Substitutions in a minibinder against a Pseudomonas nitrogenase-associated protein

The target was a nitrogenase-associated protein from Pseudomonas.

Target sequence: MTTLHFYGKPGCKGNQRQLDQLAALHVPVEVHDLRAEAWTAERLLQFLEPLPVAEWFNPTAPRVASGEIRPQELGADEALELLLAEPLLTRRPLLQRGERFLVGFEAAQVDSLLELPAGSIGSGLEGCACGKHG

Starting binder sequence: QKSKKKKKLLYEFFKRFRRFRERLEKNGRIYSAKDFLVILRIWFRNKFGFSEKEFFNFFKEHYSLFSDLFKKFGLDSFFKKLYKLFKKKLEKR

Computed backbone of the complex, before any changes:
Amino acid sequence: MTTLHFYGKPGCKGNQRQLDQLAALHVPVEVHDLRAEAWTAERLLQFLEPLPVAEWFNPTAPRVASGEIRPQELGADEALELLLAEPLLTRRPLLQRGERFLVGFEAAQVDSLLELPAGSIGSGLEGCACGKHG
Amino acid sequence: QKSKKKKKLLYEFFKRFRRFRERLEKNGRIYSAKDFLVILRIWFRNKFGFSEKEFFNFFKEHYSLFSDLFKKFGLDSFFKKLYKLFKKKLEKR
């Protein structure tokens, strides 16, 4: 199985839950720190270009949540400058498997990226992780 | 009149770019000439609807304007790197 490259933030509980799901499915994962990666505009665009600029940003990042940065008002040129300067503003995780790229961790999209049956992500882990037990 | 408006907008872009570069350097990050070329191309697309070809033709046609702006903002060596990348990209067309 081709290695999944997972770009996230160490210590992020959301990212850890996602990594736990991947481990439970025995997906080979290489974990990368968004802050440590030597990002270029071209490299970011491999992930981001298919999405509207507003969807490039982490909505819980303080500067975004406060309204200081309003992604819906940015051109792609302005957005790239911000993300290159402050990688943690980027919506996470960024995922790459071979020549395929994904932004975020929507279950059906991740299943498709991994070439797994529908329902592989989230079905067994949702029951255990999401308080199905109460 | 149109040329004057484009020149003013371009000046404001260079002011923004200088601040962005200063922020990157303060954070220990490096901004490449290639990154600038990509961002500038996108800016022209957003502001003027330029295709990639129209951007490169405009850059070539107004070489002295760009050269003067880069010098004004202390970026002359960066401009030389950009010109090399620009020339290489045209050869691959």

All structures and changes in binding described here were predicted by a computational model, and none was measured.

Trial 1 introduced D35Y into the second helix of the starting binder, which served as the first reference. Predicted binding was greatly reduced. The original aspartate had rested against target A41, whereas the variant could not be placed on the target with confidence. A bulky aromatic ring may be hard to accommodate so close to the target helix.

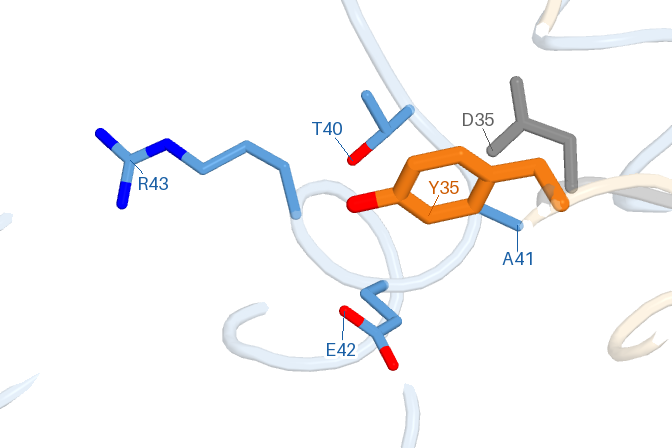
D35Y is overlaid on the earlier pose near target T40, A41 and E42, with the old side chain gray, the new one orange and target residues blue. Throughout, dashed lines are the polar contacts of just the one model drawn; the discussion ignores those that don't recur across predictions.

Trial 2 combined R16N/F20W in the first helix and ranked far worse than the reference. Binder R16 had formed salt bridges with target D77 and E78, but the shorter, neutral asparagine made no lasting contact. The ring at position 20 moved from target E81 to D77 as the binder shifted. Binder R19 and R23 took up salt bridges with D77, while binder R29 lost its hydrogen bond to the backbone of target L84. Either substitution could have caused the decline.

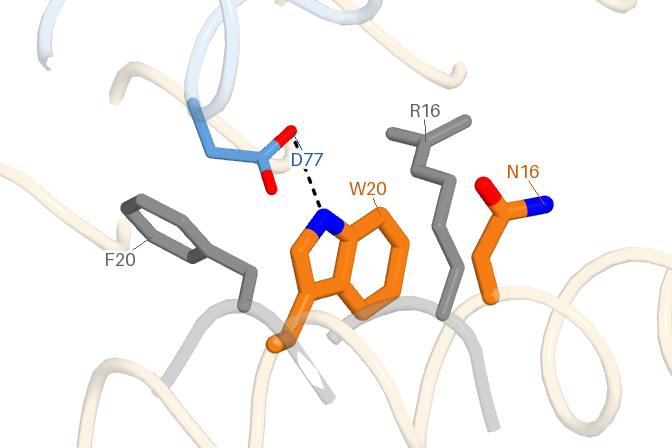
R16N/F20W is shown near target D77, with the old binder overlaid on the new pose.

In trial 3, D35L gave a binder that was much less likely to bind, by the model. Leucine touched both A41 and E42 of the target, but the pose moved and the salt bridge between binder K34 and target E42 disappeared. As with tyrosine, a larger and less polar side chain seemed a poor substitute for aspartate.

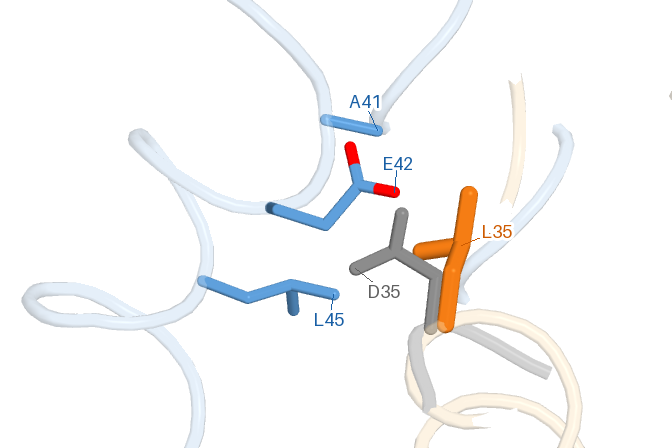
D35L is shown with target A41, E42 and L45, with the old binder overlaid on the new pose.

W43H, in the second helix, scored below the reference in trial 4. The tryptophan had no consistent target contact in the starting design, and histidine gained a hydrogen bond to target D77. Elsewhere, however, binder D35 came away from target A41 and binder I39 from target L80. The new polar contact apparently did not make up for removing the large ring.

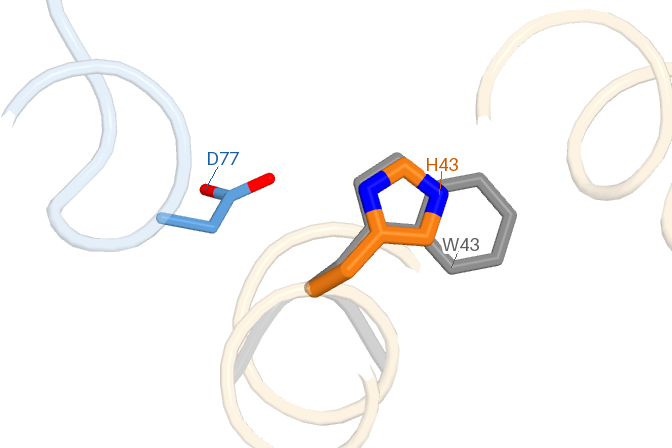
W43H is shown beside target D77.

Trial 5 made the substitution F55I in the third helix, and predicted binding was improved. Neither side chain kept contact with the target. The variant even lost the salt bridge from binder R16 to target E78, along with the packing of binder D35 on target A41 and binder I39 on target L80. These contacts do not explain the gain, which may have come from the way the binder's own helices fitted together. The F55I design became the reference.

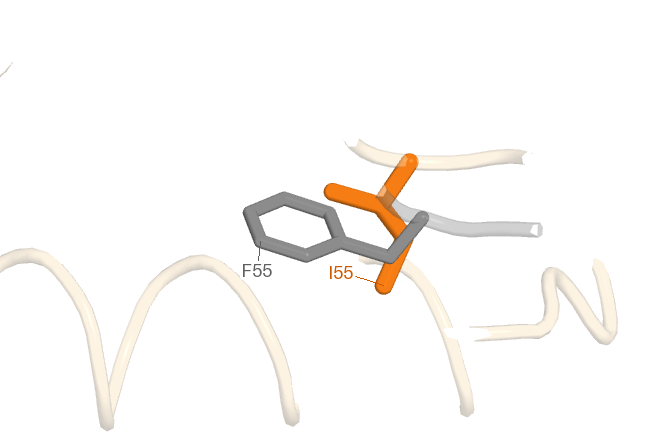
F55I is shown, with no target residue close enough to be drawn.

Trial 6 tested I39L/I42L in the second helix, a pair expected to hurt binding. The leucines preserved the local contacts, binder position 39 with target D77 and E81 and position 42 with target A76 and D77, and L39 also reached target L80. The losses lay farther away: binder F20 left target A85, and binder N27 and R29 lost hydrogen bonds to the backbone of target A85 and E37, respectively. Leucine branches farther from the main chain than isoleucine, which may have altered how the helix sat.

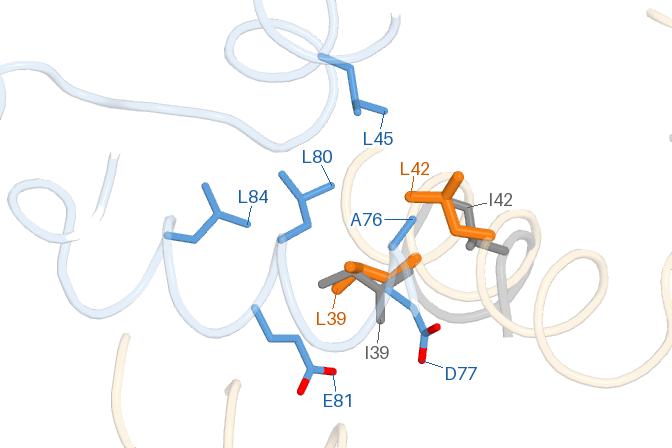
I39L/I42L is shown among target A76, D77, L80 and E81.

With R16Q/L24I in trial 7, predicted binding fell sharply. In the reference, binder R16 formed salt bridges with target D77 and E81, and binder L24 lay against target A85. The variant had no reliable pose. It had given up a positive charge facing an acidic patch and reshaped a nonpolar contact, and the trial could not separate these effects.

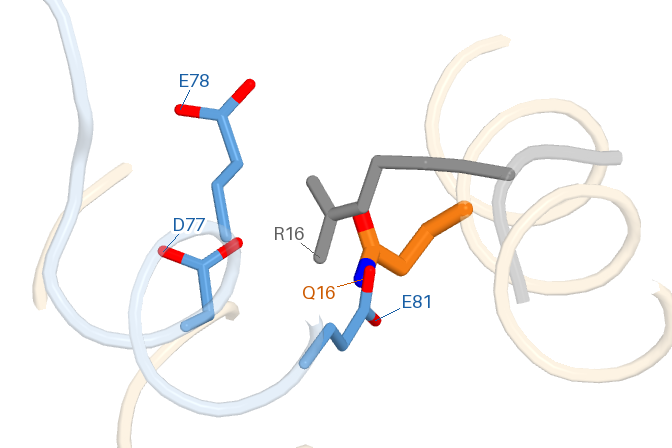
R16Q is overlaid on the earlier pose near target D77, E78 and E81.

Trial 8, R23T/W43D, scored far below the reference. Binder R23 had leaned on target A85, and W43 in this reference lay against target D77. The variant adopted a different pose, in which threonine only grazed target E81. The new aspartate met target G75 and A76 and hydrogen-bonded to the A76 backbone, but it also brought a negative charge close to D77. Repulsion was a plausible contributor, as was the loss of both large side chains.

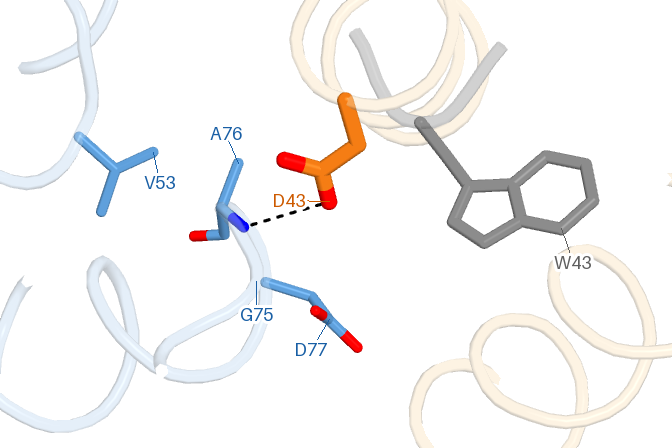
W43D is shown near target G75, A76 and D77, with the old binder overlaid on the new pose.

Trial 9 placed the opposite charge at the same position with W43R, and it too ranked far worse. Arginine formed a salt bridge with target D77, but binder N46 lost its hydrogen bond to that residue. The bonds from binder N27 and R29 to the target backbone at A85 and E37 also went. Taken with the histidine and aspartate variants, this suggested that the bulk and shape of tryptophan mattered more here than an added polar interaction.

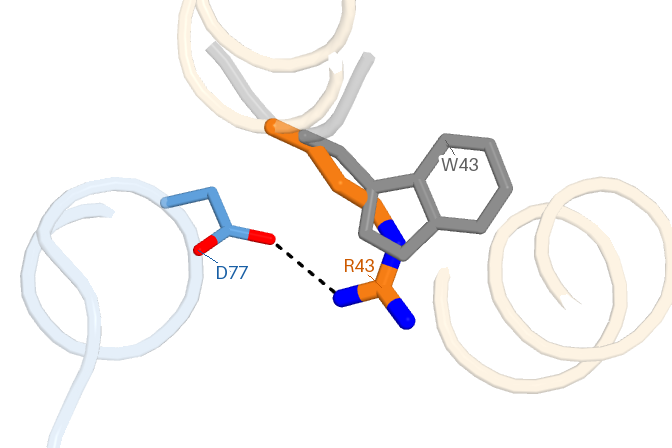
W43R is shown beside target D77.

The pair R29M/D35V in trial 10 was far less likely to bind, by the model. Binder R29, in the loop between the first two helices, had hydrogen-bonded to the backbone of target R35, E37 and L84 and rested on A85 and P87. Methionine, whose side chain cannot donate such bonds, made no stable contact. Binder D35 had touched target T40 and bonded to the A41 backbone, whereas valine simply lay against A41 and E42 in a different pose. Both substitutions thus removed a polar attachment to the target's main chain.

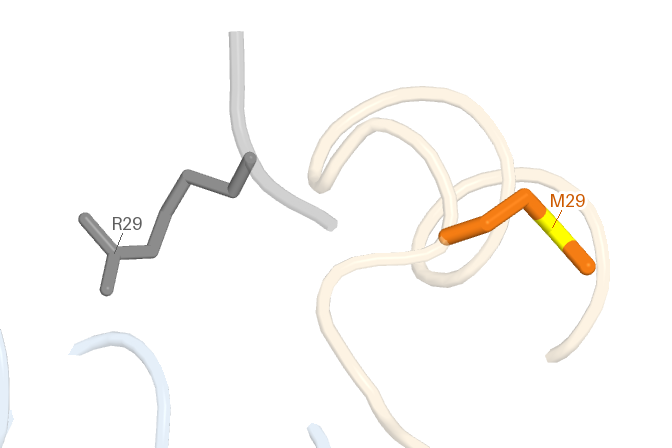
R29M is shown with the old binder overlaid on the new pose and no target residue close enough to be drawn.

Trial 11 introduced V38I in the second helix, and predicted binding was essentially unchanged. Isoleucine kept valine's contact with target A41 and extended to E42. The site appeared to have room for an extra methylene group without benefiting from it, and the reference kept its valine.

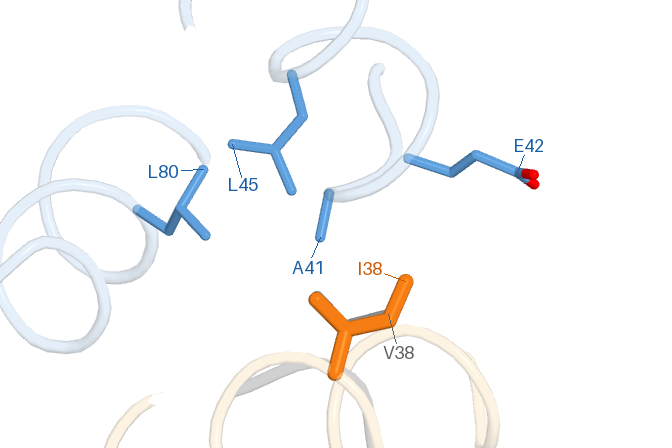
V38I is shown with target A41, E42, L45 and L80.

In trial 12, L24K/R29W ranked far below the reference. The model found no convincing arrangement for the complex. Lysine put a charge where binder L24 had met the methyl group of target A85, and tryptophan replaced the flexible hydrogen-bond donor at binder position 29 with a rigid ring. Either change could have unsettled this end of the interface.

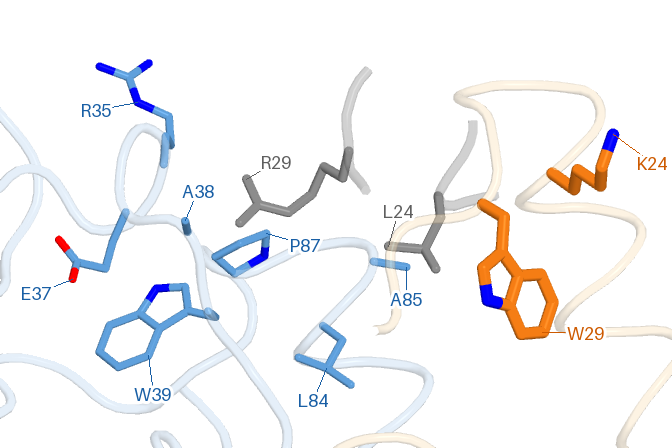
L24K/R29W is overlaid on the earlier pose near target R35, E37, L84, A85 and P87.

Trial 13 made the substitution F58Y in the third helix, which was expected to hurt binding severely. The phenylalanine had no regular contact with the target, yet adding a hydroxyl group left the pose uncertain. No lost contact of that side chain accounts for this, although a polar group might have disturbed the binder's internal packing.

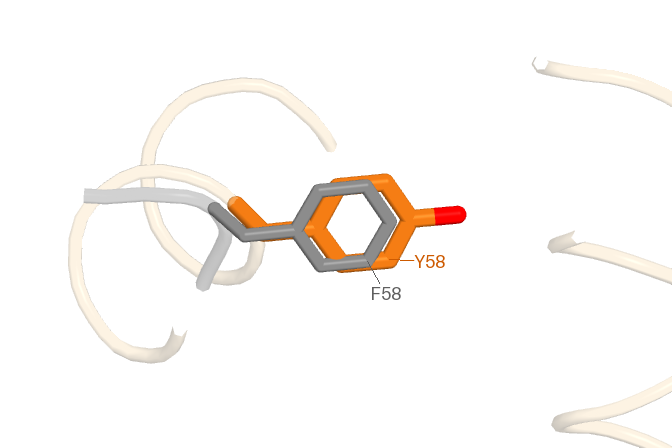
F58Y is overlaid on the earlier pose, with no target residue close enough to be drawn.

N27S/R29Q, in trial 14, scored well below the reference, another large decline. Binder N27 had hydrogen-bonded to the backbone of target A85, near the backbone contacts of binder R29, and the variant could not be positioned reliably. Serine and glutamine can both form hydrogen bonds, but each is shorter than the residue it replaced, and glutamine lacks arginine's charge. Polarity alone seemed insufficient.

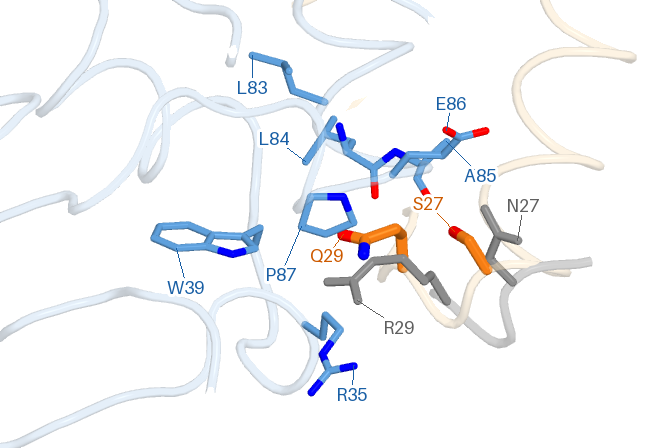
N27S/R29Q is overlaid on the earlier pose near target R35, L84, A85 and P87.

Trial 15 changed the first helix by R23Y, and predicted binding was strongly reduced. Where arginine had rested on target A85, tyrosine packed against target L82 and hydrogen-bonded to target R63 and E86. The binder shifted, with its F20 leaving target L84 and A85 and its L24 leaving A85. The new interactions appeared to come at the cost of the helix's nonpolar seating.

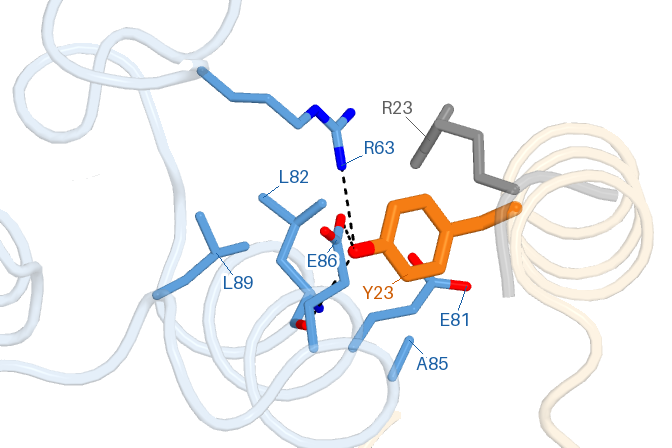
R23Y is shown near target R63, L82, A85 and E86, with the old binder overlaid on the new pose.

Trial 16 combined F17Q/N57K and ranked better than the reference. In the first helix, binder F17 had only brushed target E81, whereas glutamine hydrogen-bonded to it, an amide being a natural partner for a carboxylate. Position 57, in the third helix, made no persistent target contact as either residue, though lysine added positive charge to a binder facing an acidic site. The gain came despite binder F20 leaving target A85 and binder N27 and R29 losing their bonds to the target backbone at A85 and E37. Neither substitution was tested alone, so the credit belongs to the pair. Both were carried forward with F55I as the new reference.

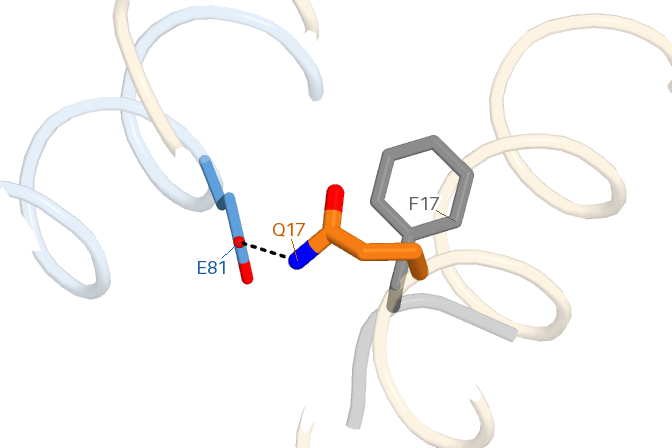
F17Q is shown beside target E81.

In trial 17, R29L/D35P was less likely to bind than the new reference, by the model. Leucine at binder position 29 touched target L84 but could not reproduce arginine's hydrogen bond to its backbone. Proline lay against target A41 and E42 without aspartate's bond to the A41 backbone. As the pose shifted, binder Q17 and F20 moved toward target D77, binder R16 and Q17 lost their polar links to target E81, and F20 left target L84. Nonpolar contact again seemed an inadequate replacement for the backbone hydrogen bonds.

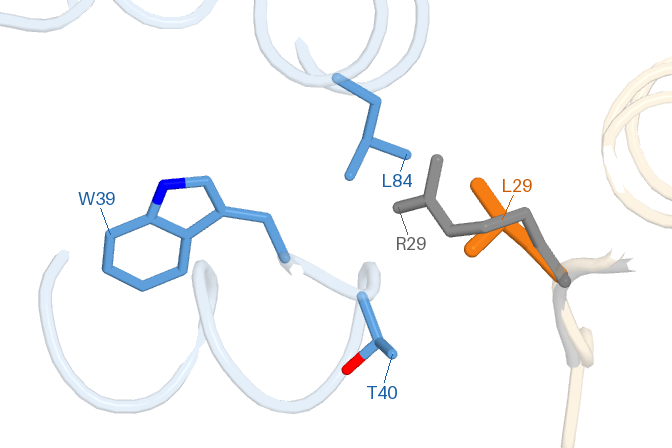
R29L is shown near target W39, T40 and L84, with the old binder overlaid on the new pose.

Predicted binding dropped steeply with F20Y/N46L in trial 18. Binder F20 had packed against target E81 and L84, but tyrosine made only glancing contact with E81 and A85. In the second helix, leucine could not keep the hydrogen bond from binder N46 to target D77 and scarcely reached it. Binder R23 also parted from target A85. Adding a hydroxyl to a packing residue and removing a donor beside a carboxylate were both plausible causes.

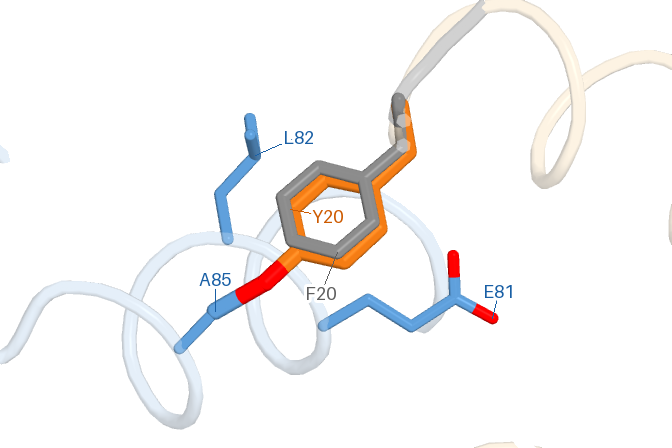
F20Y is shown near target E81, L82 and A85, with the old binder overlaid on the new pose.

Trial 19 introduced L24I alone, and the variant ranked far worse. Leucine had sat against target A85, whereas isoleucine made only slight contact with target L84. The first helix shifted, bringing binder Q17 and F20 onto target D77, while binder R16 and Q17 lost their bonds to target E81 and F20 left L84. Since the two side chains are isomers, the difference pointed to shape, with branching next to the main chain apparently unsuitable here. L24I may therefore also have contributed to the result of trial 7.

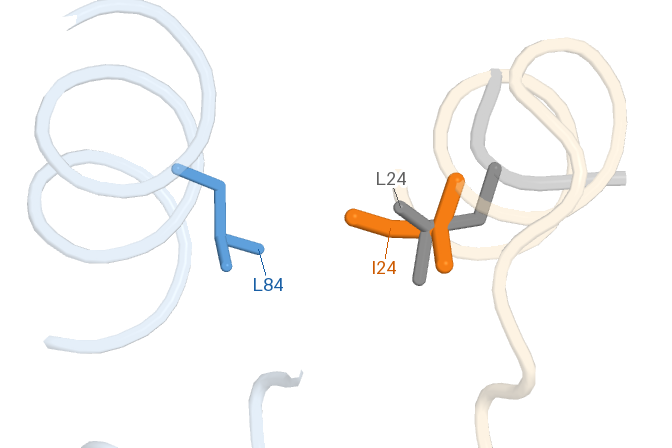
L24I is shown near target L84, with the old binder overlaid on the new pose.

The best design overall was that of trial 16, carrying F17Q/F55I/N57K. It ranked far better than the starting binder, and its interface was predicted with confidence.

Final binder sequence: QKSKKKKKLLYEFFKRQRRFRERLEKNGRIYSAKDFLVILRIWFRNKFGFSEKEIFKFFKEHYSLFSDLFKKFGLDSFFKKLYKLFKKKLEKR

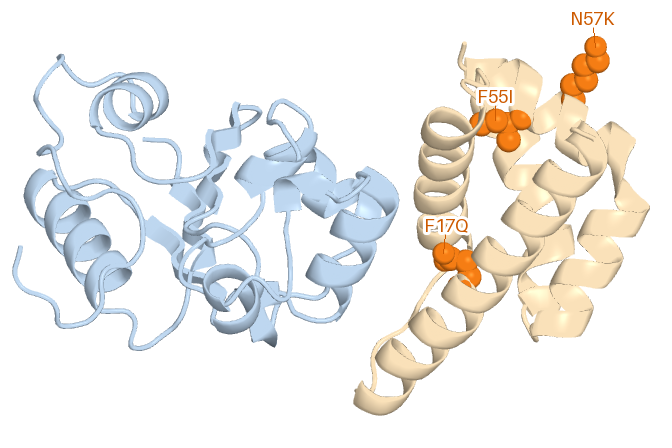
The whole final complex is shown with the target pale blue, the binder pale orange and the side chains that differ from the start as orange spheres.

For this target, the predictions favored a binder that meets the acidic D77 and E81 with positive charge and hydrogen-bond donors, supplied by binder R16, Q17 and N46. Next to these, they favored closely fitted packing: binder F20 on target E81 and L84, binder L24 and R23 on target A85, and binder I39, I42 and W43 around target D77. Binder R29 and D35 provided hydrogen bonds to the target backbone at L84 and A41, and binder position 38 accepted either valine or isoleucine against A41. The evidence was most direct for leucine at 24, arginine at 23, aspartate at 35 and tryptophan at 43, each tested by a single substitution; the preferences at 16, 17, 20, 29, 39, 42 and 46 rested on paired changes.

The predictions disfavored larger, less polar side chains at binder position 35, isoleucine at 24, tyrosine at 23, and exchanging W43 for a polar or charged residue, even one that bonded to target D77. New contacts were generally a poor bargain when they drew the first helix away from target E81, L84 and A85. Away from the interface, the model preferred isoleucine to phenylalanine at binder position 55 and phenylalanine to tyrosine at 58, suggesting that the binder's own packing also mattered.